The site on this SH3 domain-containing protein from Actinomycetes posed a problem of mixed chemistry. Its strands and loops set nonpolar side chains among acidic ones and exposed backbone, so a binder had to cover a greasy patch while accommodating the polar groups around it. All structures and binding outcomes described here were computational predictions, and none was measured in an assay.

Target sequence: MSIRVLHDHDIPSRRAIRVRPGECVRVGERSPEWPAFVFVVTTNGEGWVPERHLDASRPEAIVCDDYDTQELPVGTGDLVEVLRSDDPSAWSWCRDRDGREGWVPHSALT

Starting binder, a 71-residue minibinder: PRPSPAELRRERRKLLRVFRYLVRNKKPSEISPRQRRVLRRRIARYFPDADDLSEEDAYILKRVQRLLAEQ

Structure prediction before any mutation:
Amino acid sequence: MSIRVLHDHDIPSRRAIRVRPGECVRVGERSPEWPAFVFVVTTNGEGWVPERHLDASRPEAIVCDDYDTQELPVGTGDLVEVLRSDDPSAWSWCRDRDGREGWVPHSALT
Amino acid sequence: PRPSPAELRRERRKLLRVFRYLVRNKKPSEISPRQRRVLRRRIARYFPDADDLSEEDAYILKRVQRLLAEQ
Repeated sequence: MSIRVLHDHDIPSRRAIRVRPGECVRVGERSPEWPAFVFVVTTNGEGWVPERHLDASRPEAIVCDDYDTQELPVGTGDLVEVLRSDDPSAWSWCRDRDGREGWVPHSALT
Repeated sequence: PRPSPAELRRERRKLLRVFRYLVRNKKPSEISPRQRRVLRRRIARYFPDADDLSEEDAYILKRVQRLLAEQ
């Protein structure tokens, strides 16, 4: 399903990471902007991951679902294809016209 | 302290997803000593017995325990 972007989304400079089930990660702060997300630190980097993808243990957790933190930069008026929507996090995994993929916040799409 | 019944169900469901992934995708040599210790601790906390598990879930639990016991 293709949709026109309503608001710009700039991506963070932080390099994206991917976490896989069974990984042990260190859990930091909850995002003040995105309450579903907590900060995780891995051997391969760090980034924001929805808390529901982690077990309950702290300060270290086990990753329970595969998750890629890659975001997609978009500008107002861009056409993107929504590949899957994740309502609990309020983000959707999208593809742009160049074939790049990543998360776009629902606030940029509605 | 012991997990509440609701916590037990929730955490068991999450951990069974992890166990299915590991059994399907990992050899014993690909699981670090740290991961083994952490996973064993979770099994002890959330799966002290298998009484309420489906046959499929009980099988997966046995398979992951075997995976964690090997080196």

The starting binder met the target with two helices. From helix 1, Glu11 and Lys14 hydrogen-bonded to target backbone, Arg17 paired with target Asp65, Val18 lay against target Ile62 and Cys64, and Tyr21 rested on target Pro21. From helix 2, Val38 and Leu39 covered target Ile62, flanked by polar contacts from Arg34, Gln35 and Arg42. Each step made substitutions in the parent, meaning the best binder up to that point.

In step 1, Glu11 to Ile, Lys14 to Ile and Arg34 to Lys greatly weakened predicted binding. The variant could not be placed reliably on the target, so its contacts were unknown. In the parent, Glu11 and Lys14 had hydrogen-bonded to the backbone of target Ala56 and Leu54, respectively, which an isoleucine side chain cannot do. Lysine at 34 kept the charge that had paired with target Glu60. The lost hydrogen bonds were a plausible cause, though no substitution was tested alone.

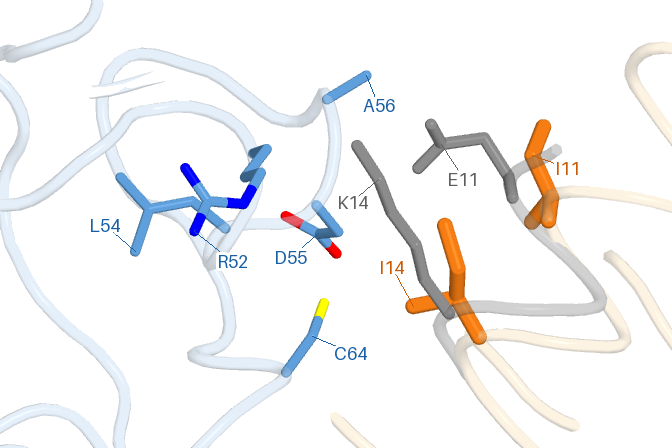
Binder Lys14 to Ile and Glu11 to Ile near target Leu54, Asp55, Ala56 and Cys64, with old side chains in gray, new ones in orange and target residues in blue. In every panel, a dashed line is a polar contact in that particular model; some don't hold up in repeat predictions, and the text doesn't count them.

Step 2, with Lys14 to Glu and Tyr21 to Met, gave a far weaker predicted hit than the parent, with no dependable bound structure. Glutamate cannot replace lysine as a hydrogen-bond donor to the backbone of target Leu54, and it brought negative charge toward target Asp55 and Asp65. Methionine removed the flat ring that had rested on target Pro21. Either change could have been responsible.

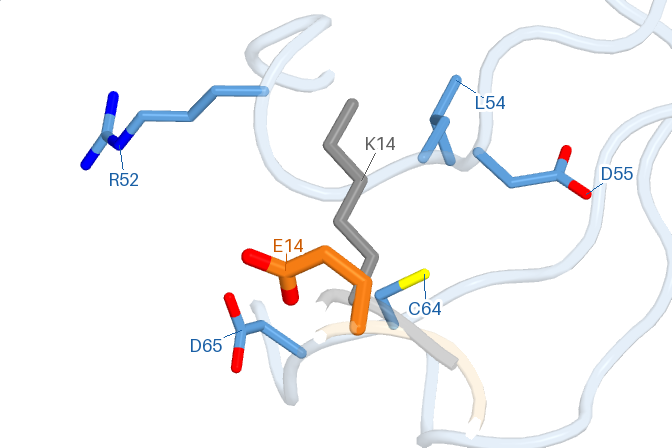
Binder Lys14 to Glu near target Leu54, Asp55, Cys64 and Asp65.

In the modelled complex of step 3, the variant with Lys14 to Leu, Val18 to Glu and Arg42 to Gln bound far less favorably than the parent. Its position on the target was unresolved. Leucine lacked the amino group of Lys14, and glutamine gave up the salt bridge from Arg42 to target Asp55. Glutamate at 18 would have pressed a charge against target Ile62 and Cys64, probably a costly burial.

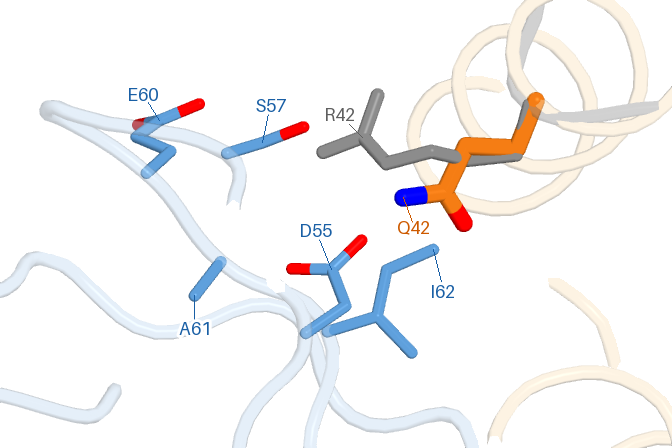
Binder Arg42 to Gln, laid onto the parent's pose, near target Asp55, Ser57 and Ile62.

The step 4 binder, carrying Val38 to Tyr and Arg42 to Gln, roughly matched the parent in predicted binding. Tyrosine kept the valine's contacts with target Cys24 and Ile62, extended to target Asp55, Ser57 and Ala61, and hydrogen-bonded to Asp55 and the Ile62 backbone. Gln42 hydrogen-bonded to target Asp55 and Ser57, but lost the arginine's salt bridge and its contact with Ile62. The salt bridge was therefore dispensable here, perhaps because the tyrosine compensated. The parent was retained.

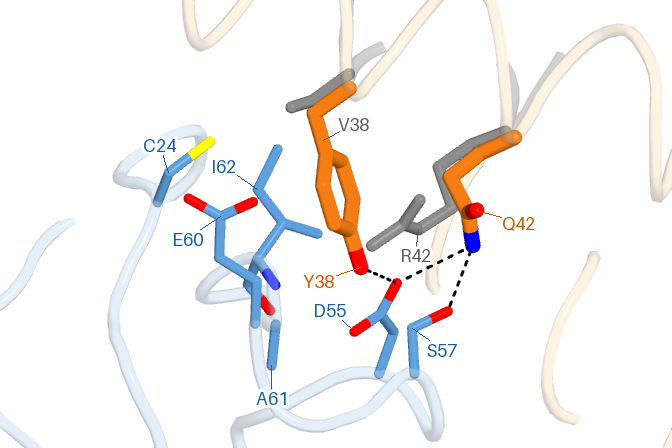
Binder Val38 to Tyr and Arg42 to Gln near target Cys24, Asp55, Ser57 and Ile62.

Versus the parent, Glu11 to Ile, Leu22 to Ile and Leu39 to Arg were predicted in step 5 to bind far worse. No credible complex emerged. Leu39 had lain against target Ile62, a poor partner for a charged group, and isoleucine at 11 again gave up the hydrogen bond to target Ala56. Leu22 had only grazed target Pro21 and Gly22, making it the least obvious suspect.

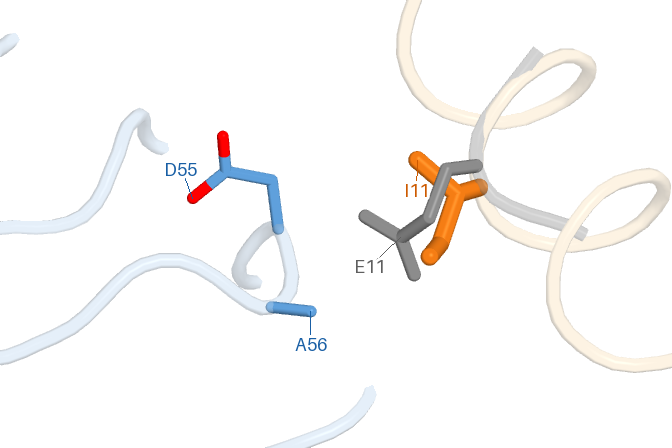
Binder Glu11 to Ile, laid onto the parent's pose, near target Asp55 and Ala56.

In step 6, the binder substitutions Asp52 to Gly, Glu55 to Asp and Lys62 to Glu left predicted binding about unchanged. The first lay in a loop and the others in helix 3. None made lasting contact with the target before or after, consistent with the neutral result, and they were not kept.

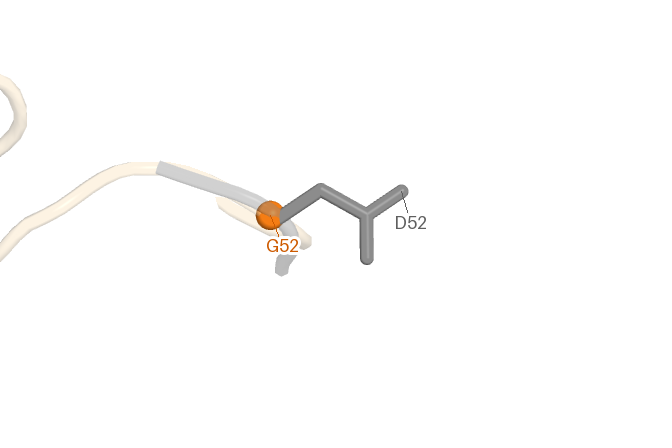
Binder Asp52 to Gly, with no target residue close enough to be drawn.

Step 7, with Arg17 to Val, Tyr21 to Val and Leu22 to Glu, produced a much weaker predicted hit, which lacked a well-defined pose. Valine could neither form the salt bridge from Arg17 to target Asp65 nor offer a broad face to target Pro21. Valine also favors helices poorly, so helix 1 itself may have suffered. Glu22 added a charge at the rim of the interface.

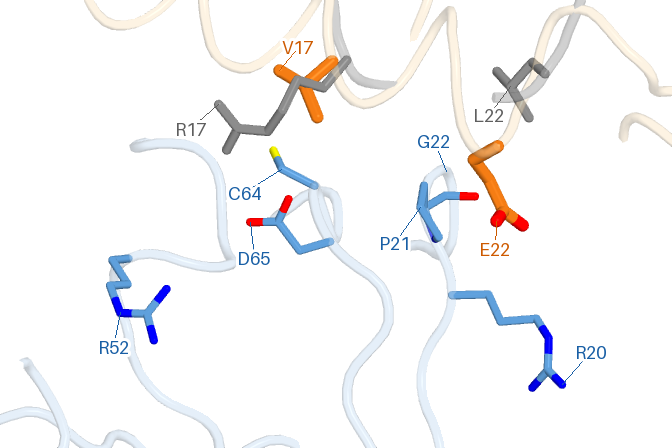
Binder Leu22 to Glu and Arg17 to Val, laid onto the parent's pose, near target Pro21, Gly22 and Asp65.

In the step 8 prediction, the variant with Glu11 to Asp and Tyr21 to Gly bound much less favorably than the parent and could not be positioned with confidence. Aspartate kept the negative charge near target Asp55, on a chain perhaps too short to reach the backbone of target Ala56. Glycine left no side chain to cover target Pro21 and probably loosened the helix.

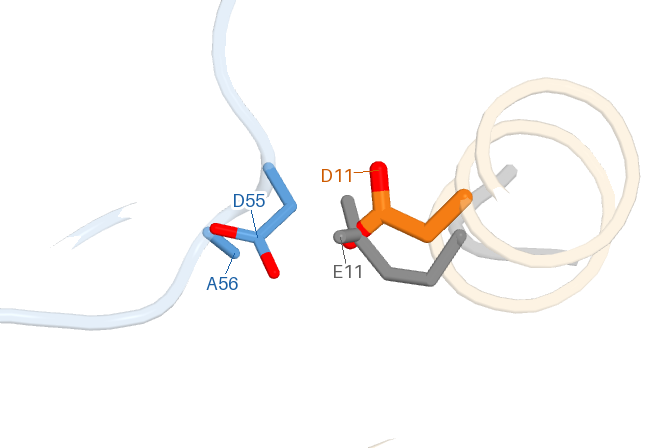
Binder Glu11 to Asp near target Asp55 and Ala56.

Carrying Glu11 to Gln and Leu16 to Phe, the step 9 binder was computed to perform about as well as the parent. Glutamine preserved both the backbone hydrogen bond and the close contact with target Ala56, while removing the like charge beside target Asp55. Position 16 stayed clear of the target. This suggested that length and hydrogen bonding mattered more than charge at position 11. The parent stayed in place.

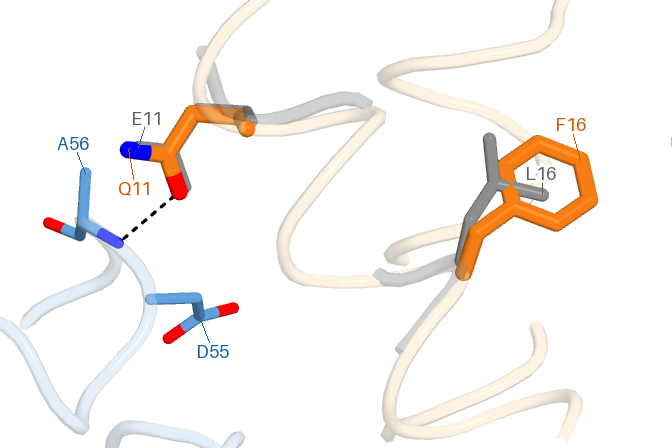
Binder Glu11 to Gln and Leu16 to Phe, with target Asp55 and Ala56.

Against the parent, Arg13 to Ala and Leu61 to Tyr were predicted in step 10 to bind better. Neither position, in helix 1 and helix 3 respectively, touched the target consistently before or after, so the contacts did not explain the gain. Both substitutions were carried forward in the new parent.

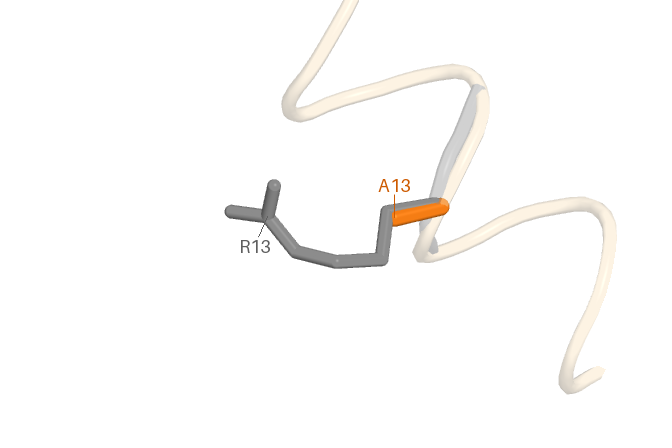
Binder Arg13 to Ala, with no target residue near enough to be drawn.

In step 11, Glu11 to Asp, Arg17 to Leu and Arg34 to Ile sharply weakened predicted binding. The bound arrangement was uncertain. Nonpolar side chains replaced the arginines that had paired with target Asp65 and Glu60, which would have deprived both carboxylates of their partners. The shorter residue at 11 may also have lost its hold on target Ala56.

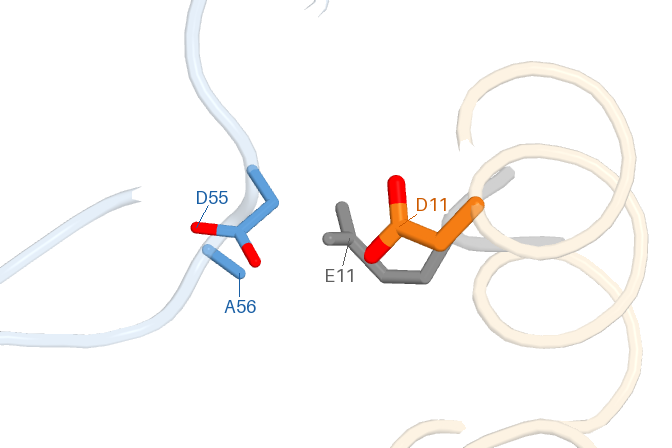
Binder Glu11 to Asp beside target Asp55 and Ala56.

The step 12 binder, with Lys14 to Tyr, Val18 to Met and Arg42 to His, was a far weaker predicted hit and had no reliable pose. Lys14 and Val18 had both lain against target Cys64, where bulkier replacements may have been crowded. Histidine, shorter than arginine and mostly neutral, was unlikely to keep the salt bridge to target Asp55.

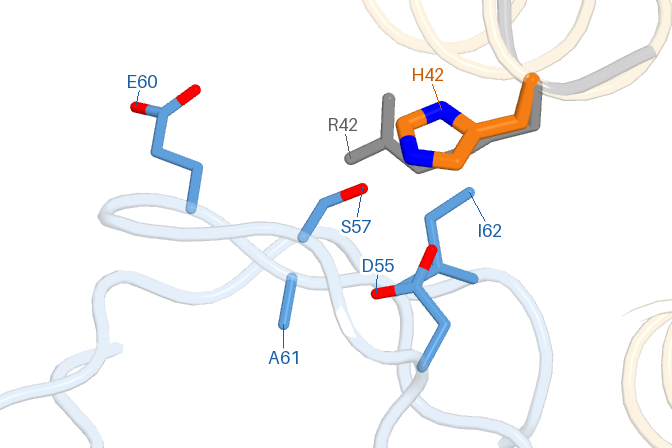
Binder Arg42 to His, laid onto the parent's pose, near target Asp55, Ser57 and Ile62.

In the modelled complex of step 13, the variant with Leu8 to Thr, Val38 to Leu and Val64 to Ala bound more favorably than the parent. Only binder position 38 touched the target, and leucine met the same Cys24 and Ile62 as valine had. Nearby, Gln35 gained contact with target Cys24, while Arg42 came to rest against target Ser57 instead of Ile62. Leucine's longer reach and stronger helical preference may have helped, but its share could not be separated. All three substitutions passed into the new parent.

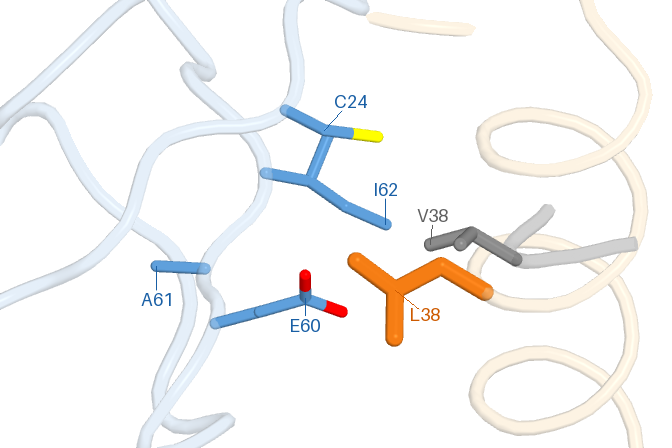
Binder Val38 to Leu near target Cys24, Glu60, Ala61 and Ile62.

The step 14 binder, carrying Arg12 to Gln, Arg34 to His and Tyr59 to Ala, outperformed the parent in predicted binding. Arg34 had touched target Cys24 and formed a salt bridge with target Glu60. Histidine kept the Cys24 contact, lay against Glu60 and hydrogen-bonded to it, so a compact polar ring appeared able to stand in for the charge. Elsewhere, Glu11 lost a contact with target Asp55. Positions 12 and 59 stayed off the interface, though indirect contributions remained possible. This variant became the parent.

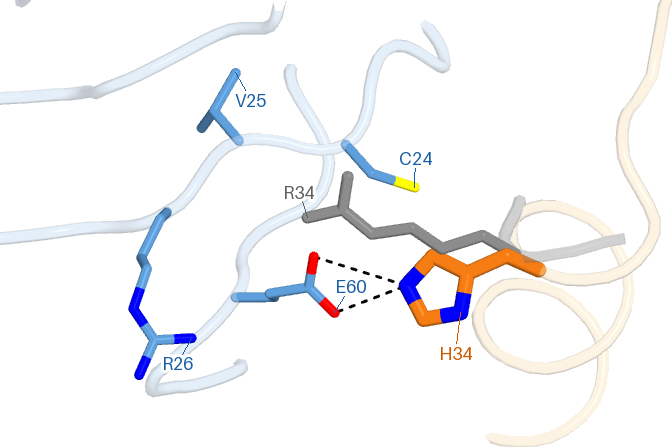
Binder Arg34 to His near target Cys24, Arg26 and Glu60.

Relative to that parent, Tyr21 to Phe, Leu22 to His and Arg42 to Thr were predicted in step 15 to bind far worse. No trustworthy complex was obtained. Phenylalanine retained the ring that now lay against target Arg20 and Pro21, but lacked the hydroxyl, and histidine put a polar ring beside target Gly22. Threonine was probably too short to reach target Asp55, which both arginine and glutamine had engaged.

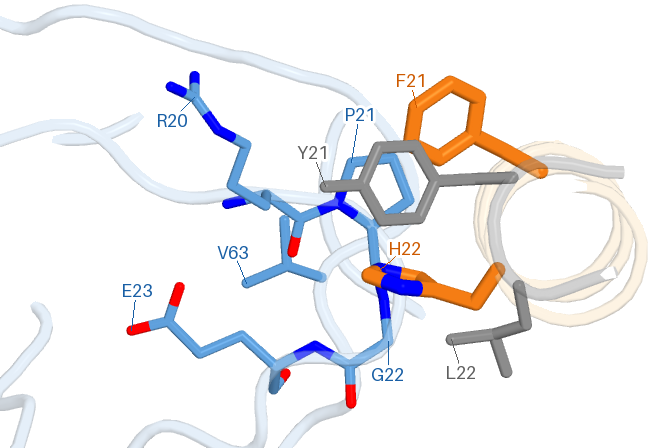
Binder Tyr21 to Phe and Leu22 to His, laid onto the parent's pose, near target Arg20, Pro21 and Gly22.

In step 16, the binder substitutions Pro48 to Glu, Asp52 to Gly and Gln65 to Arg made little difference to predicted binding. These loop and helix 3 positions had no persistent target contact in either form. At the interface, Arg42 regained target Ile62, while Leu38 lost it and Tyr21 lost target Arg20. The substitutions were not adopted.

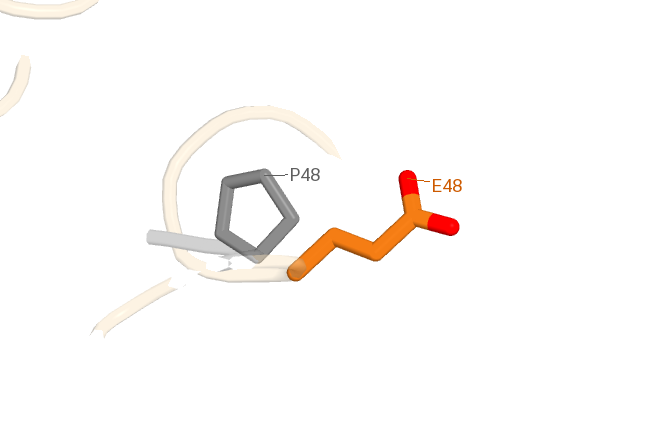
Binder Pro48 to Glu, with no target residue close enough to be drawn.

Step 17, with Arg17 to Gln, Tyr21 to Asp and Leu38 to Phe, gave a much weaker predicted hit than the parent, without a settled pose. Glutamine removed the charge facing target Asp65, and aspartate replaced the ring on target Pro21 with a small acid. Phenylalanine could not make the hydrogen bonds seen with tyrosine at 38, but bulk alone was an unlikely cause, since tyrosine had fitted in step 4.

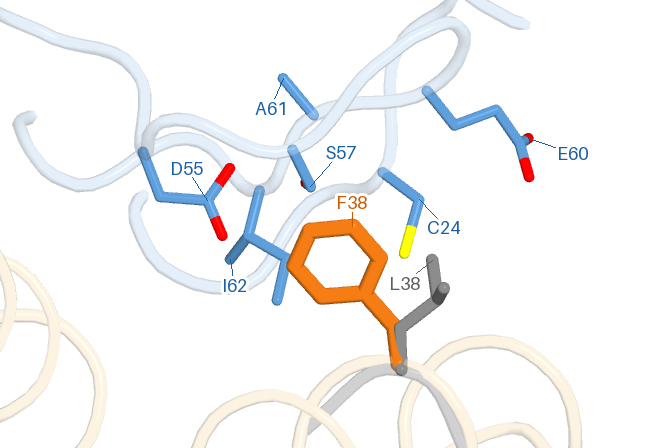
Binder Leu38 to Phe, laid onto the parent's pose, near target Cys24, Asp55 and Ile62.

The best design overall came from step 14. It had a confidently modelled interface and was predicted to bind far better than the start. It combined Leu8 to Thr, Arg12 to Gln, Arg13 to Ala, Arg34 to His, Val38 to Leu, Tyr59 to Ala, Leu61 to Tyr and Val64 to Ala.

Final sequence: PRPSPAETRREQAKLLRVFRYLVRNKKPSEISPHQRRLLRRRIARYFPDADDLSEEDAAIYKRAQRLLAEQ

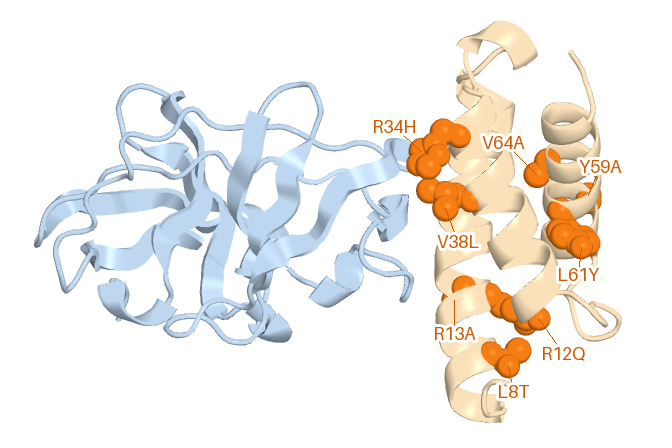
The whole final complex, with the target in pale blue, the binder in pale orange and side chains that differ from the start as orange spheres.

Overall, the predictions favored a nonpolar center on the binder: Val18 against target Ile62 and Cys64, Leu38 against Cys24 and Ile62, and Leu39 against Ile62. Around it, helix 1 was best served by glutamate or glutamine at 11 for the target Ala56 backbone, Lys14 for the Leu54 backbone, Arg17 for Asp65, and Tyr21 over Arg20 and Pro21. On helix 2, the favored arrangement was His34 at target Glu60, Gln35 at the Gly22 backbone, and a long hydrogen-bond donor at 42 for Asp55. That donor was arginine, although glutamine was tolerated alongside Tyr38.

The predictions argued against charges at 18 or 39, nonpolar replacements for the polar contacts, and shorter side chains at 11 or 42. Every variant that altered binder position 14, 17, 18, 21 or 22 fared far worse in predicted binding. Because substitutions always came in groups, these preferences were inferences, and the gain made away from the interface remained unexplained.